Engineer: The target is a VOC family protein from Pseudomonadota: MRIQGIYAALAATDIAVAEEFYTKLFDRGPDDRPMENLIQWRNVAGANIQIFKDGENAGSSLCTIVVPDMADARASLQAVGLRLSGEREGSFGKIAKLNDPDGNQITLAEPPR

The starting antibody Fv, numbered sequentially along its heavy (HC) and light (LC) chains, is: VH: QVQLVQSGAEVKKPGASVKVSCKASGYTFTGYIIHWVRQAPGQGLEWMGYIYPSVGSKSYHQNFKDRVTMTRDTSISTAYMELSRLRSDDTAVYYCARSVGEYMLKGPFGIWGQGTTVTVSS VL: DIVMSQSPSSLSASVGDRVTITCKSSQSLTGGLSGPAALAWYQQKPGKSPKLLIYWANTLQSGVPDRFSGSGSGTDFTLTISSLQPEDFATYYCQQSRLGYTFGQGTKLEIK

Predicted structure:
């Protein structure tokens, strides 16, 4: 099978609210709106992310964002009004949580040295 | 201090409209969801809808969809709920309530206005 | 709409008692692999607006006394007051936010 691209998908109840949240998270607006209830970011550190309207599944999506420095990420997110929670450290490095508007869980991870 | 202050009590006749205001202070108005909830005398709480003030996105409960309009004015940090074609069973206290966190749709209502009594009598 | 059923509808208790109020939903309020249950508890005193006590089933809102606790998952949830105080005399509502927003019918807590 030849693959031209892959999108990871997150369900939302309100595309306008989700768009503003993810615009702040990714520090840019979506790259494409292929249809009314679908928005896409391409090449977010090599990954493609899309948000689609699906009230039934909103809140069930998981995403991990790998960052080089948790403190820097925390500061950047605070500057746009986003707050991390559940910060933990161990042999796995550092992790924290960020929920989107529907409670889709975004894990931030700083790998160990 | 974070607060929501609503407009004063209203007395209306059946068939009229009422517009209730909800003025926010002490926080960044545009980032938090504003819900509207009503409570008839001696009854429980009934969710009517929400508005997201940043872009004006809104969602209404099916029972009110044809009669309710939710708006906001970001320049004065104020949300509005207008209910048209009033009936006597629309007599209730109407509350605005803010989400507990920014962008939080699937979450609780953390801050409530004081309520606005609307009486509809023939 | 997801229907929220509270029990009991009213309850009389004395200062110092342990009080338990239950809430059942017509559908599961746990919407995902790791998502919290979309269930909140509110307190309302006569003539006042509701006050948030607990959200996500068991998270205590800032400024709420720790005698209030929440538990449960799926469709069955409980609010507990570990040692009832005079100021806890009120009506209590549960609320779901998984699909739309629906309140339970309320539980009136009276001091005996």
């Amino acid at each position: 099978m030849r693959i031209q691209g892959i999108y990871a998908a997150l369900a939302a109840t309100d595309i306008a609210v989700a768009e503003e949240f993810y615009t702040k998270l990714f520090d840019r607006g979506p790259d494409d709106r292929p249809m009314e209830n679908l928005i896409q970011w391409r090449n977010v550190a090599g990954a493609n992310i899309q948000i689609f309207k699906d009230g039934e599944n909103a809140g069930s999506s998981l995403c991990t964002i790998v960052v080089p420095d948790m403190a820097d990420a925390r500061a950047s997110l605070q500057a746009v009004g986003l707050r991390l929670s559940g910060e933990r450290e161990g042999s796995f490095g550092k992790i924290a949580k960020l929920n989107d508007p529907d409670g889709n869980q975004i894990t931030l991870a700083e790998p160990p040295r | 201090q974070v607060q929501l202050v609503q407009s004063g009590a209203e007395v209306k006749k059946p068939g009229a409209s009422v517009k209730v205001s909800c003025k926010a202070s002490g926080y960044t108005f545009t980032g938090y969801i504003i819900h509207w909830v009503r409570q008839a005398p001696g009854q429980g709480l009934e969710w009517m809808g929400y508005i997201y003030p940043s872009v004006g996105s809104k969602s209404y409960h099916q029972n009110f969809k044809d009669r309710v309009t939710m708006t906001r004015d970001t320049s004065i940090s104020t949300a509005y709920m207008e209910l048209s074609r009033l009936r006597s069973d629309d007599t209730a206290v109407y509350y605005c309530a803010r989400s507990v966190g920014e962008y939080m749709l699937k979450g609780p209502f953390g801050i409530w206005g004081q309520g606005t009594t609307v009486t509809v009598s023939s | 709409d997801i229907v929220m059923s509270q029990s009991p509808s009213s309850l009389s208790a004395s200062v110092g008692d342990r009080v338990t109020i239950t809430c059942k939903s017509s559908q599961s309020l746990t919407g995902g692999l790791s998502g919290p249950a979309a269930l909140a508890w509110y307190q309302q005193k006569p003539g006042k607006s509701p006050k948030l006590l607990i959200y996500w089933a068991n998270t205590l809102q800032s400024g709420v006394p720790d005698r209030f606790s929440g538990s449960g998952s799926g469709t069955d949830f409980t609010l507990t007051i570990s040692s009832l105080q005079p100021e806890d005399f009120a009506t209590y509502y549960c609320q779901q936010s998984r699909l739309g927003y629906t309140f339970g019918q309320g539980t009136k807590l009276e001091i005996k």

Analyst: All structures and binding effects here are computed predictions, not measurements.

Engineer: Which direction does binding move with HC p.Tyr52Gln, HC p.Met104His and LC p.Leu33Tyr?

Analyst: Downward, as predicted. In the starting design, HC Tyr52 lies against target Val17 and Glu20 and hydrogen-bonds to the latter, HC Met104 grazes target Pro101, and LC Leu33 meets target Leu62. The variant has no reliable docking, so no single mutation can be blamed.

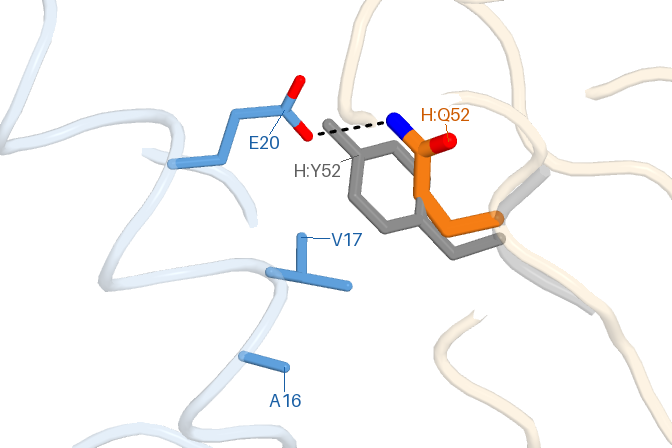
HC p.Tyr52Gln is shown near target Val17 and Glu20, with the old side chain gray, the new one orange and target residues blue. Each close-up shows one of several predicted models, with close polar atoms joined by dashes; some don't hold up in repeat predictions, and the text doesn't count them.

Engineer: Would LC p.Gly31Leu, p.Leu33Ala and p.Pro36Ile make a stronger or weaker candidate?

Analyst: Stronger, the prediction suggests, and it becomes the incumbent. Where leucine met only target Leu62, LC Ala33 nestles against Ser60, Leu62, Asn104 and Gln105 and bonds backbone to backbone with Gly59. LC Leu31 gives up a hydrogen bond to target Ser60, and LC Ile36 just brushes target Asn99. The smaller alanine may let the loop settle closer, though its effect isn't isolated.

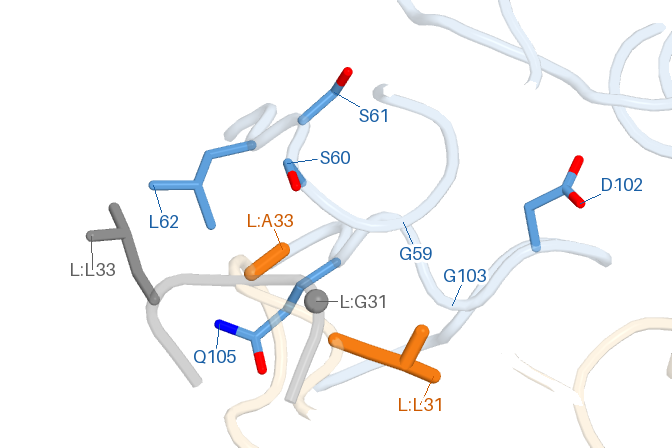
LC p.Leu33Ala and p.Gly31Leu appear near target Gly59, Ser60 and Leu62, with the old binder overlaid on the new pose.

Engineer: What's the verdict on HC p.Lys106Arg with LC p.Leu31Gly and p.Ala33Asn?

Analyst: Unfavourable, with weaker predicted binding. Arginine keeps lysine's salt bridge to target Asp102 but loses Ala58. LC Asn33 gains a hydrogen bond to the target's Ser61 backbone while losing Gly59, Asn104 and Gln105, perhaps because it fits less snugly.

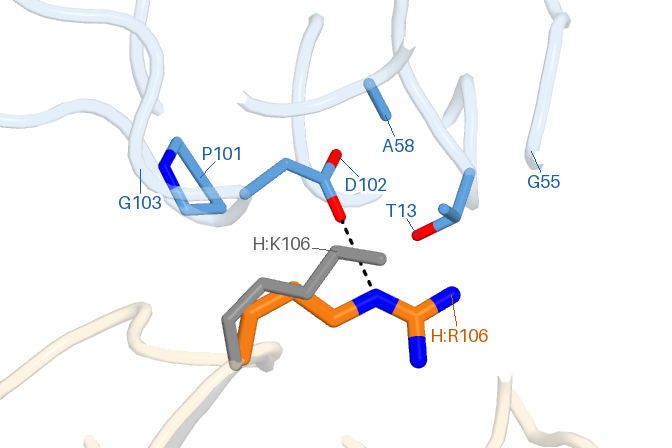
HC p.Lys106Arg is shown with target Ala58, Pro101 and Asp102.

Engineer: Do HC p.Tyr50Asp, HC p.Tyr103Phe and LC p.Ser34Ile help or hurt?

Analyst: They hurt predicted binding badly, leaving no dependable complex. HC Tyr50 normally hydrogen-bonds to target Asp14, which an aspartate might repel. HC Tyr103 rests on target Phe21, Leu82 and Pro101, while LC Ser34 only skims the surface. Their shares of the loss can't be separated.

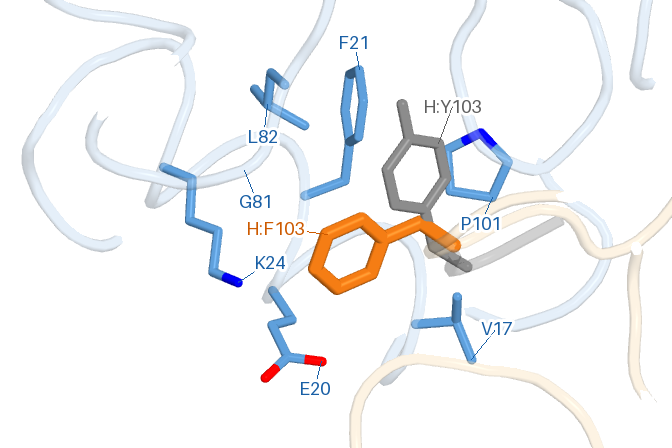
HC p.Tyr103Phe is shown with target Phe21, Leu82 and Pro101.

Engineer: Which way does binding go with HC p.Ser57Tyr, HC p.Leu105Tyr and LC p.Leu99Trp?

Analyst: Sharply downward in the model. The incumbent's HC Ser57 hydrogen-bonds to target Asp14, HC Leu105 fits against target Val17 and Pro101, and LC Leu99 grazes target Gly55 and Glu56. Bulky rings may crowd these sites, but the variant's placement is too uncertain to tell.

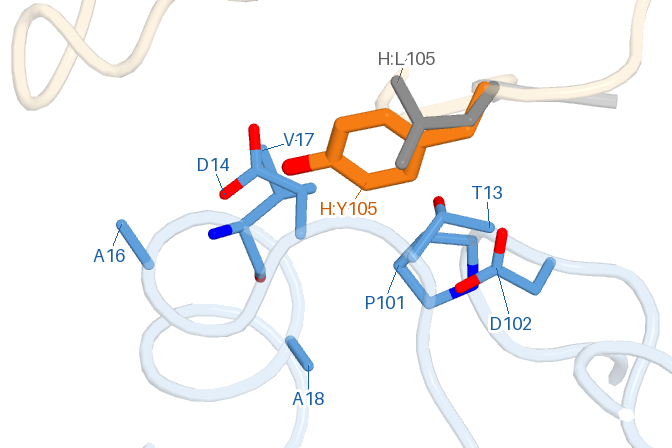
HC p.Leu105Tyr, overlaid on the incumbent's pose, appears near target Val17 and Pro101.

Engineer: Is a variant with HC p.Tyr103Lys, HC p.Leu105Ile and LC p.Ala33Asn stronger or weaker?

Analyst: Far weaker, by prediction, with no trustworthy binding mode. Both HC mutations alter residues covering target Pro101, and the LC mutation enlarges the alanine beside target Leu62. A charged lysine plausibly suits the nonpolar patch less than a ring does.

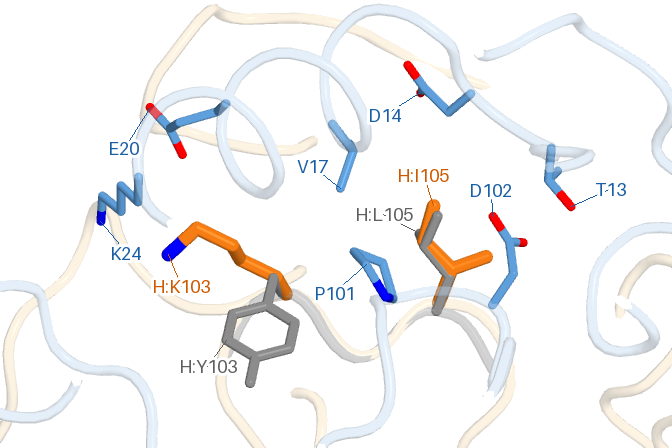
HC p.Tyr103Lys and p.Leu105Ile are shown with target Val17, Lys24 and Pro101.

Engineer: What's the verdict on LC p.Gly32Leu?

Analyst: Very favourable: predicted binding improves greatly, making this the incumbent. Glycine hardly engages target Gly59 and Ser60, whereas leucine bonds to Gly59 through the backbone and leans on Ser60. Replacing flexible glycine may steady the loop. Elsewhere, HC Val55 gains contact with target Ala16 and LC Arg98 forms a salt bridge with target Glu56, although HC Lys106 loses its backbone bond to target Pro101.

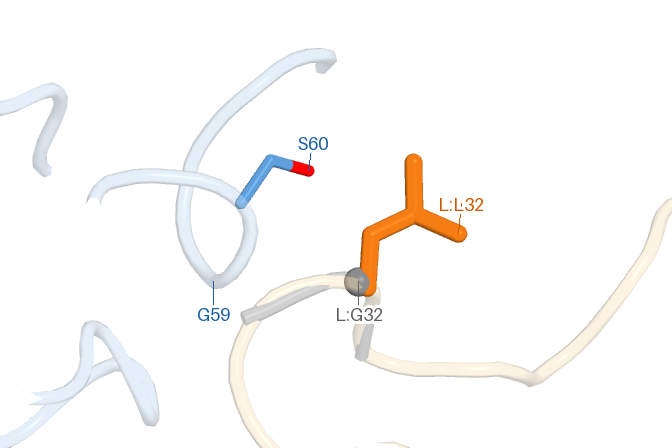
LC p.Gly32Leu is shown with target Gly59 and Ser60.

Engineer: Does LC p.Ala33Ser help or hurt?

Analyst: Neither; expected binding is about the same, so alanine stays. Serine adds hydrogen bonds to the target backbone at Gly59, Ser61, Gly103 and Gln105, but packing against Asn104 and Gln105 disappears, as does the LC Arg98 salt bridge. Burying a hydroxyl means stripping away its water, so the new bonds may only offset the costs.

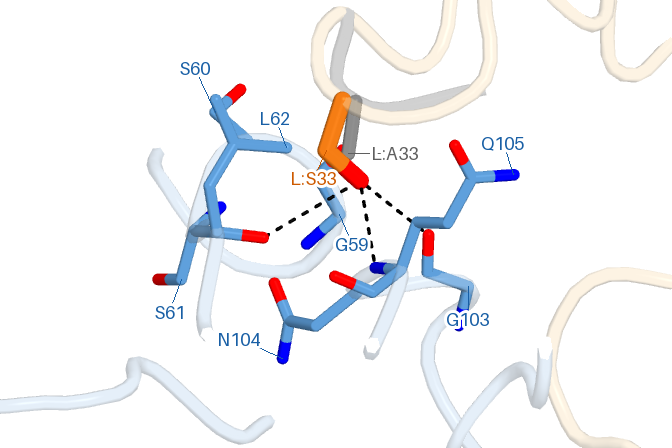
LC p.Ala33Ser is shown with target Gly59, Ser61, Gly103 and Gln105.

Engineer: Where does binding move with HC p.Tyr103Asn plus LC p.Ala33Asn and p.Ser34Asn?

Analyst: Steeply downward, the model says. HC Asn103 keeps target Pro101 but loses Phe21 and Leu82. LC Asn33 no longer sits against target Asn104 and Gln105, and both it and LC Leu32 lose their backbone-to-backbone bonds with target Gly59. LC position 34 remains peripheral. This step seems to loosen two anchors at once.

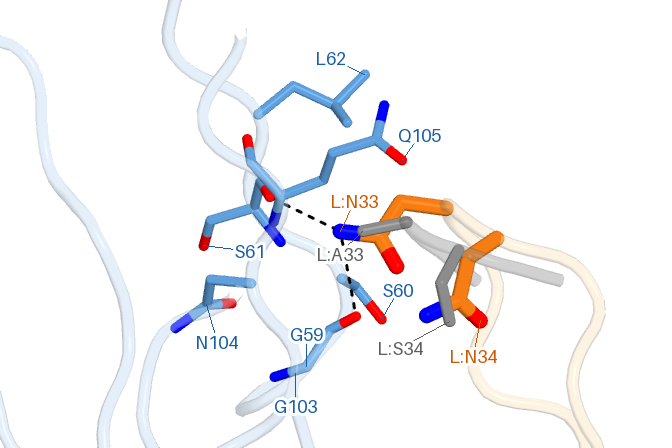
LC p.Ala33Asn and p.Ser34Asn are shown with target Gly59, Ser61 and Gln105.

Engineer: Would HC p.Ser54Tyr, p.Glu102Gly and p.Tyr103Val give a stronger or weaker candidate?

Analyst: A much weaker one, as computed, with no convincing placement. The mutations remove the serine that hydrogen-bonds to target Glu20, a glutamate that brushes target Gly81 and Arg83, and the ring covering target Phe21 and Leu82. Any could contribute.

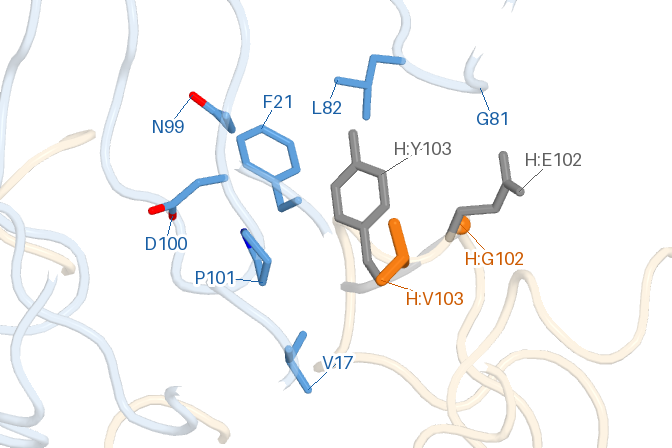
HC p.Tyr103Val and p.Glu102Gly, overlaid on the incumbent's pose, appear near target Phe21, Gly81 and Leu82.

Engineer: What's the verdict on HC p.Tyr103Ile?

Analyst: Unfavourable; modelled binding weakens. Isoleucine retains target Pro101 but misses Phe21 and Leu82. This step isolates the position and suggests that being hydrophobic isn't enough without the ring's reach.

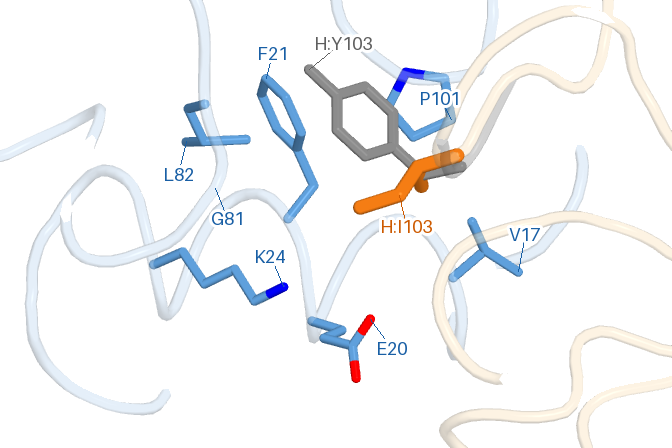
HC p.Tyr103Ile is shown with target Phe21, Leu82 and Pro101.

Engineer: Does LC p.Leu32Arg help or hurt?

Analyst: It helps predicted binding, and the variant becomes the incumbent. Like leucine, arginine makes the backbone bond to target Gly59 and lies against Ser60, so the contacts don't explain the gain.

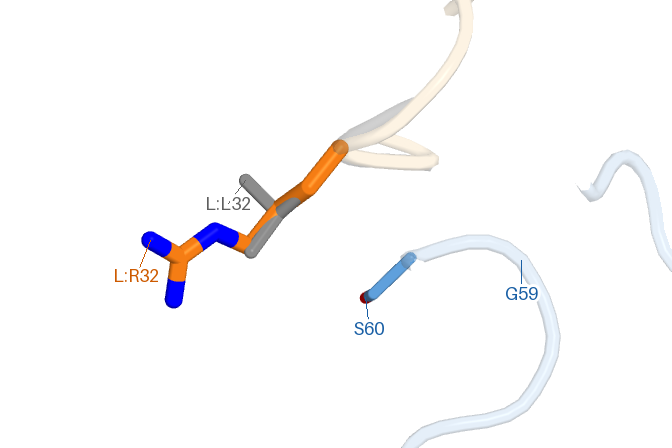
LC p.Leu32Arg is shown with target Gly59 and Ser60.

Engineer: Which direction does binding move with LC p.Leu99Phe?

Analyst: Nowhere; the prediction stays roughly flat, and leucine remains. Contact shifts from target Gly55 to Glu56, apparently an even trade.

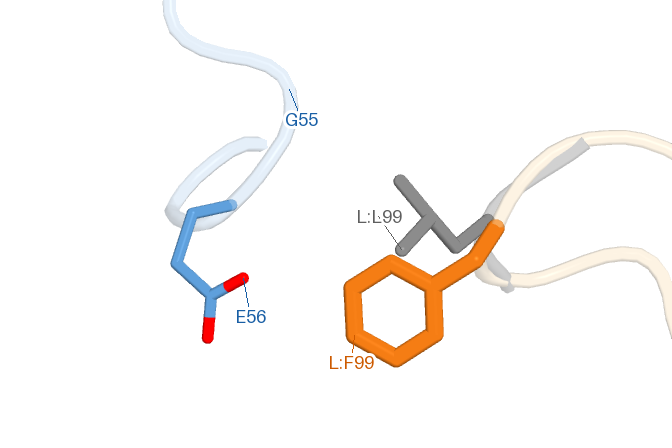
LC p.Leu99Phe is shown with target Gly55 and Glu56.

Engineer: Is the candidate stronger or weaker with HC p.Ser57Thr, HC p.Lys106His and LC p.Leu31Gln?

Analyst: Far weaker, according to the model. Threonine preserves the bond to target Asp14 and adds contact with Ala16, while glutamine bonds to the target's Asp102 backbone. But histidine, usually uncharged, swaps the salt bridge to Asp102 for a hydrogen bond and loses Ala58. HC Val55 also leaves target Ala16, and LC Ala33 leaves target Leu62 and Asn104. The missing charge is one possible cause.

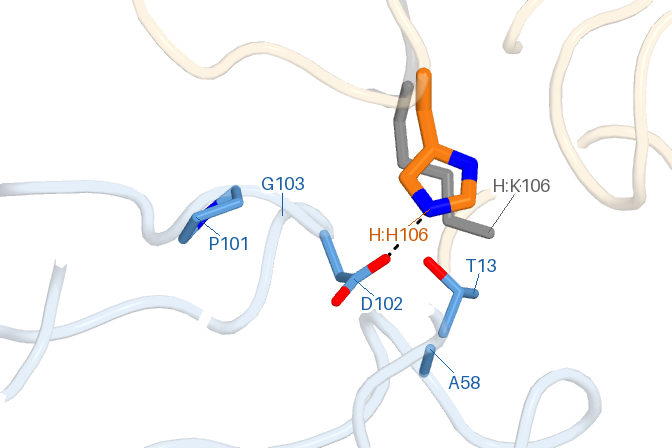
HC p.Lys106His is shown with target Ala58 and Asp102.

Engineer: Which design ranks best overall?

Analyst: The one carrying LC p.Gly31Leu, p.Gly32Arg, p.Leu33Ala and p.Pro36Ile, predicted to bind far better than the start: VH: QVQLVQSGAEVKKPGASVKVSCKASGYTFTGYIIHWVRQAPGQGLEWMGYIYPSVGSKSYHQNFKDRVTMTRDTSISTAYMELSRLRSDDTAVYYCARSVGEYMLKGPFGIWGQGTTVTVSS VL: DIVMSQSPSSLSASVGDRVTITCKSSQSLTLRASGIAALAWYQQKPGKSPKLLIYWANTLQSGVPDRFSGSGSGTDFTLTISSLQPEDFATYYCQQSRLGYTFGQGTKLEIK

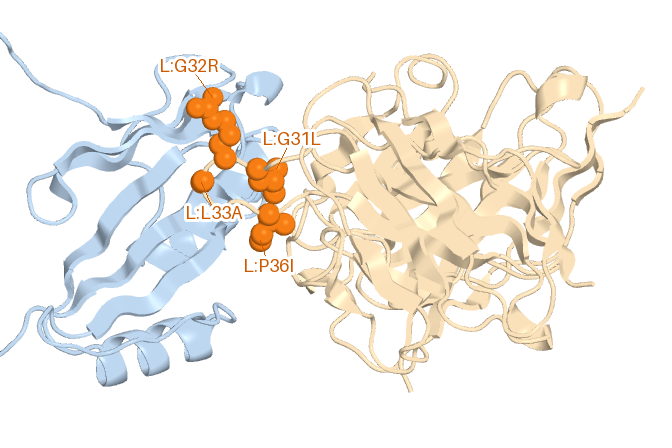
The whole final complex shows the target in pale blue, the binder in pale orange and side chains changed from the start as orange spheres.

Engineer: What does this target want from a binder?

Analyst: The predictions favour an LC loop whose backbone bonds to target Gly59. That goes with arginine, or less effectively leucine, rather than glycine at LC 32, and a small alanine or serine at LC 33. They also favour keeping aromatic HC Tyr103 and nonpolar HC Leu105 around target Pro101, and positive HC Lys106 at target Asp102. Hydroxyl-bearing residues meet the other acids: HC Tyr50 and Ser57 at target Asp14, and HC Tyr52 and Ser54 at target Glu20.

The clearest thing to avoid is losing the ring at HC 103. Asparagine at LC 33, histidine at HC 106 and bulky replacements for those HC serines also look unfavourable, though each appears only alongside other mutations.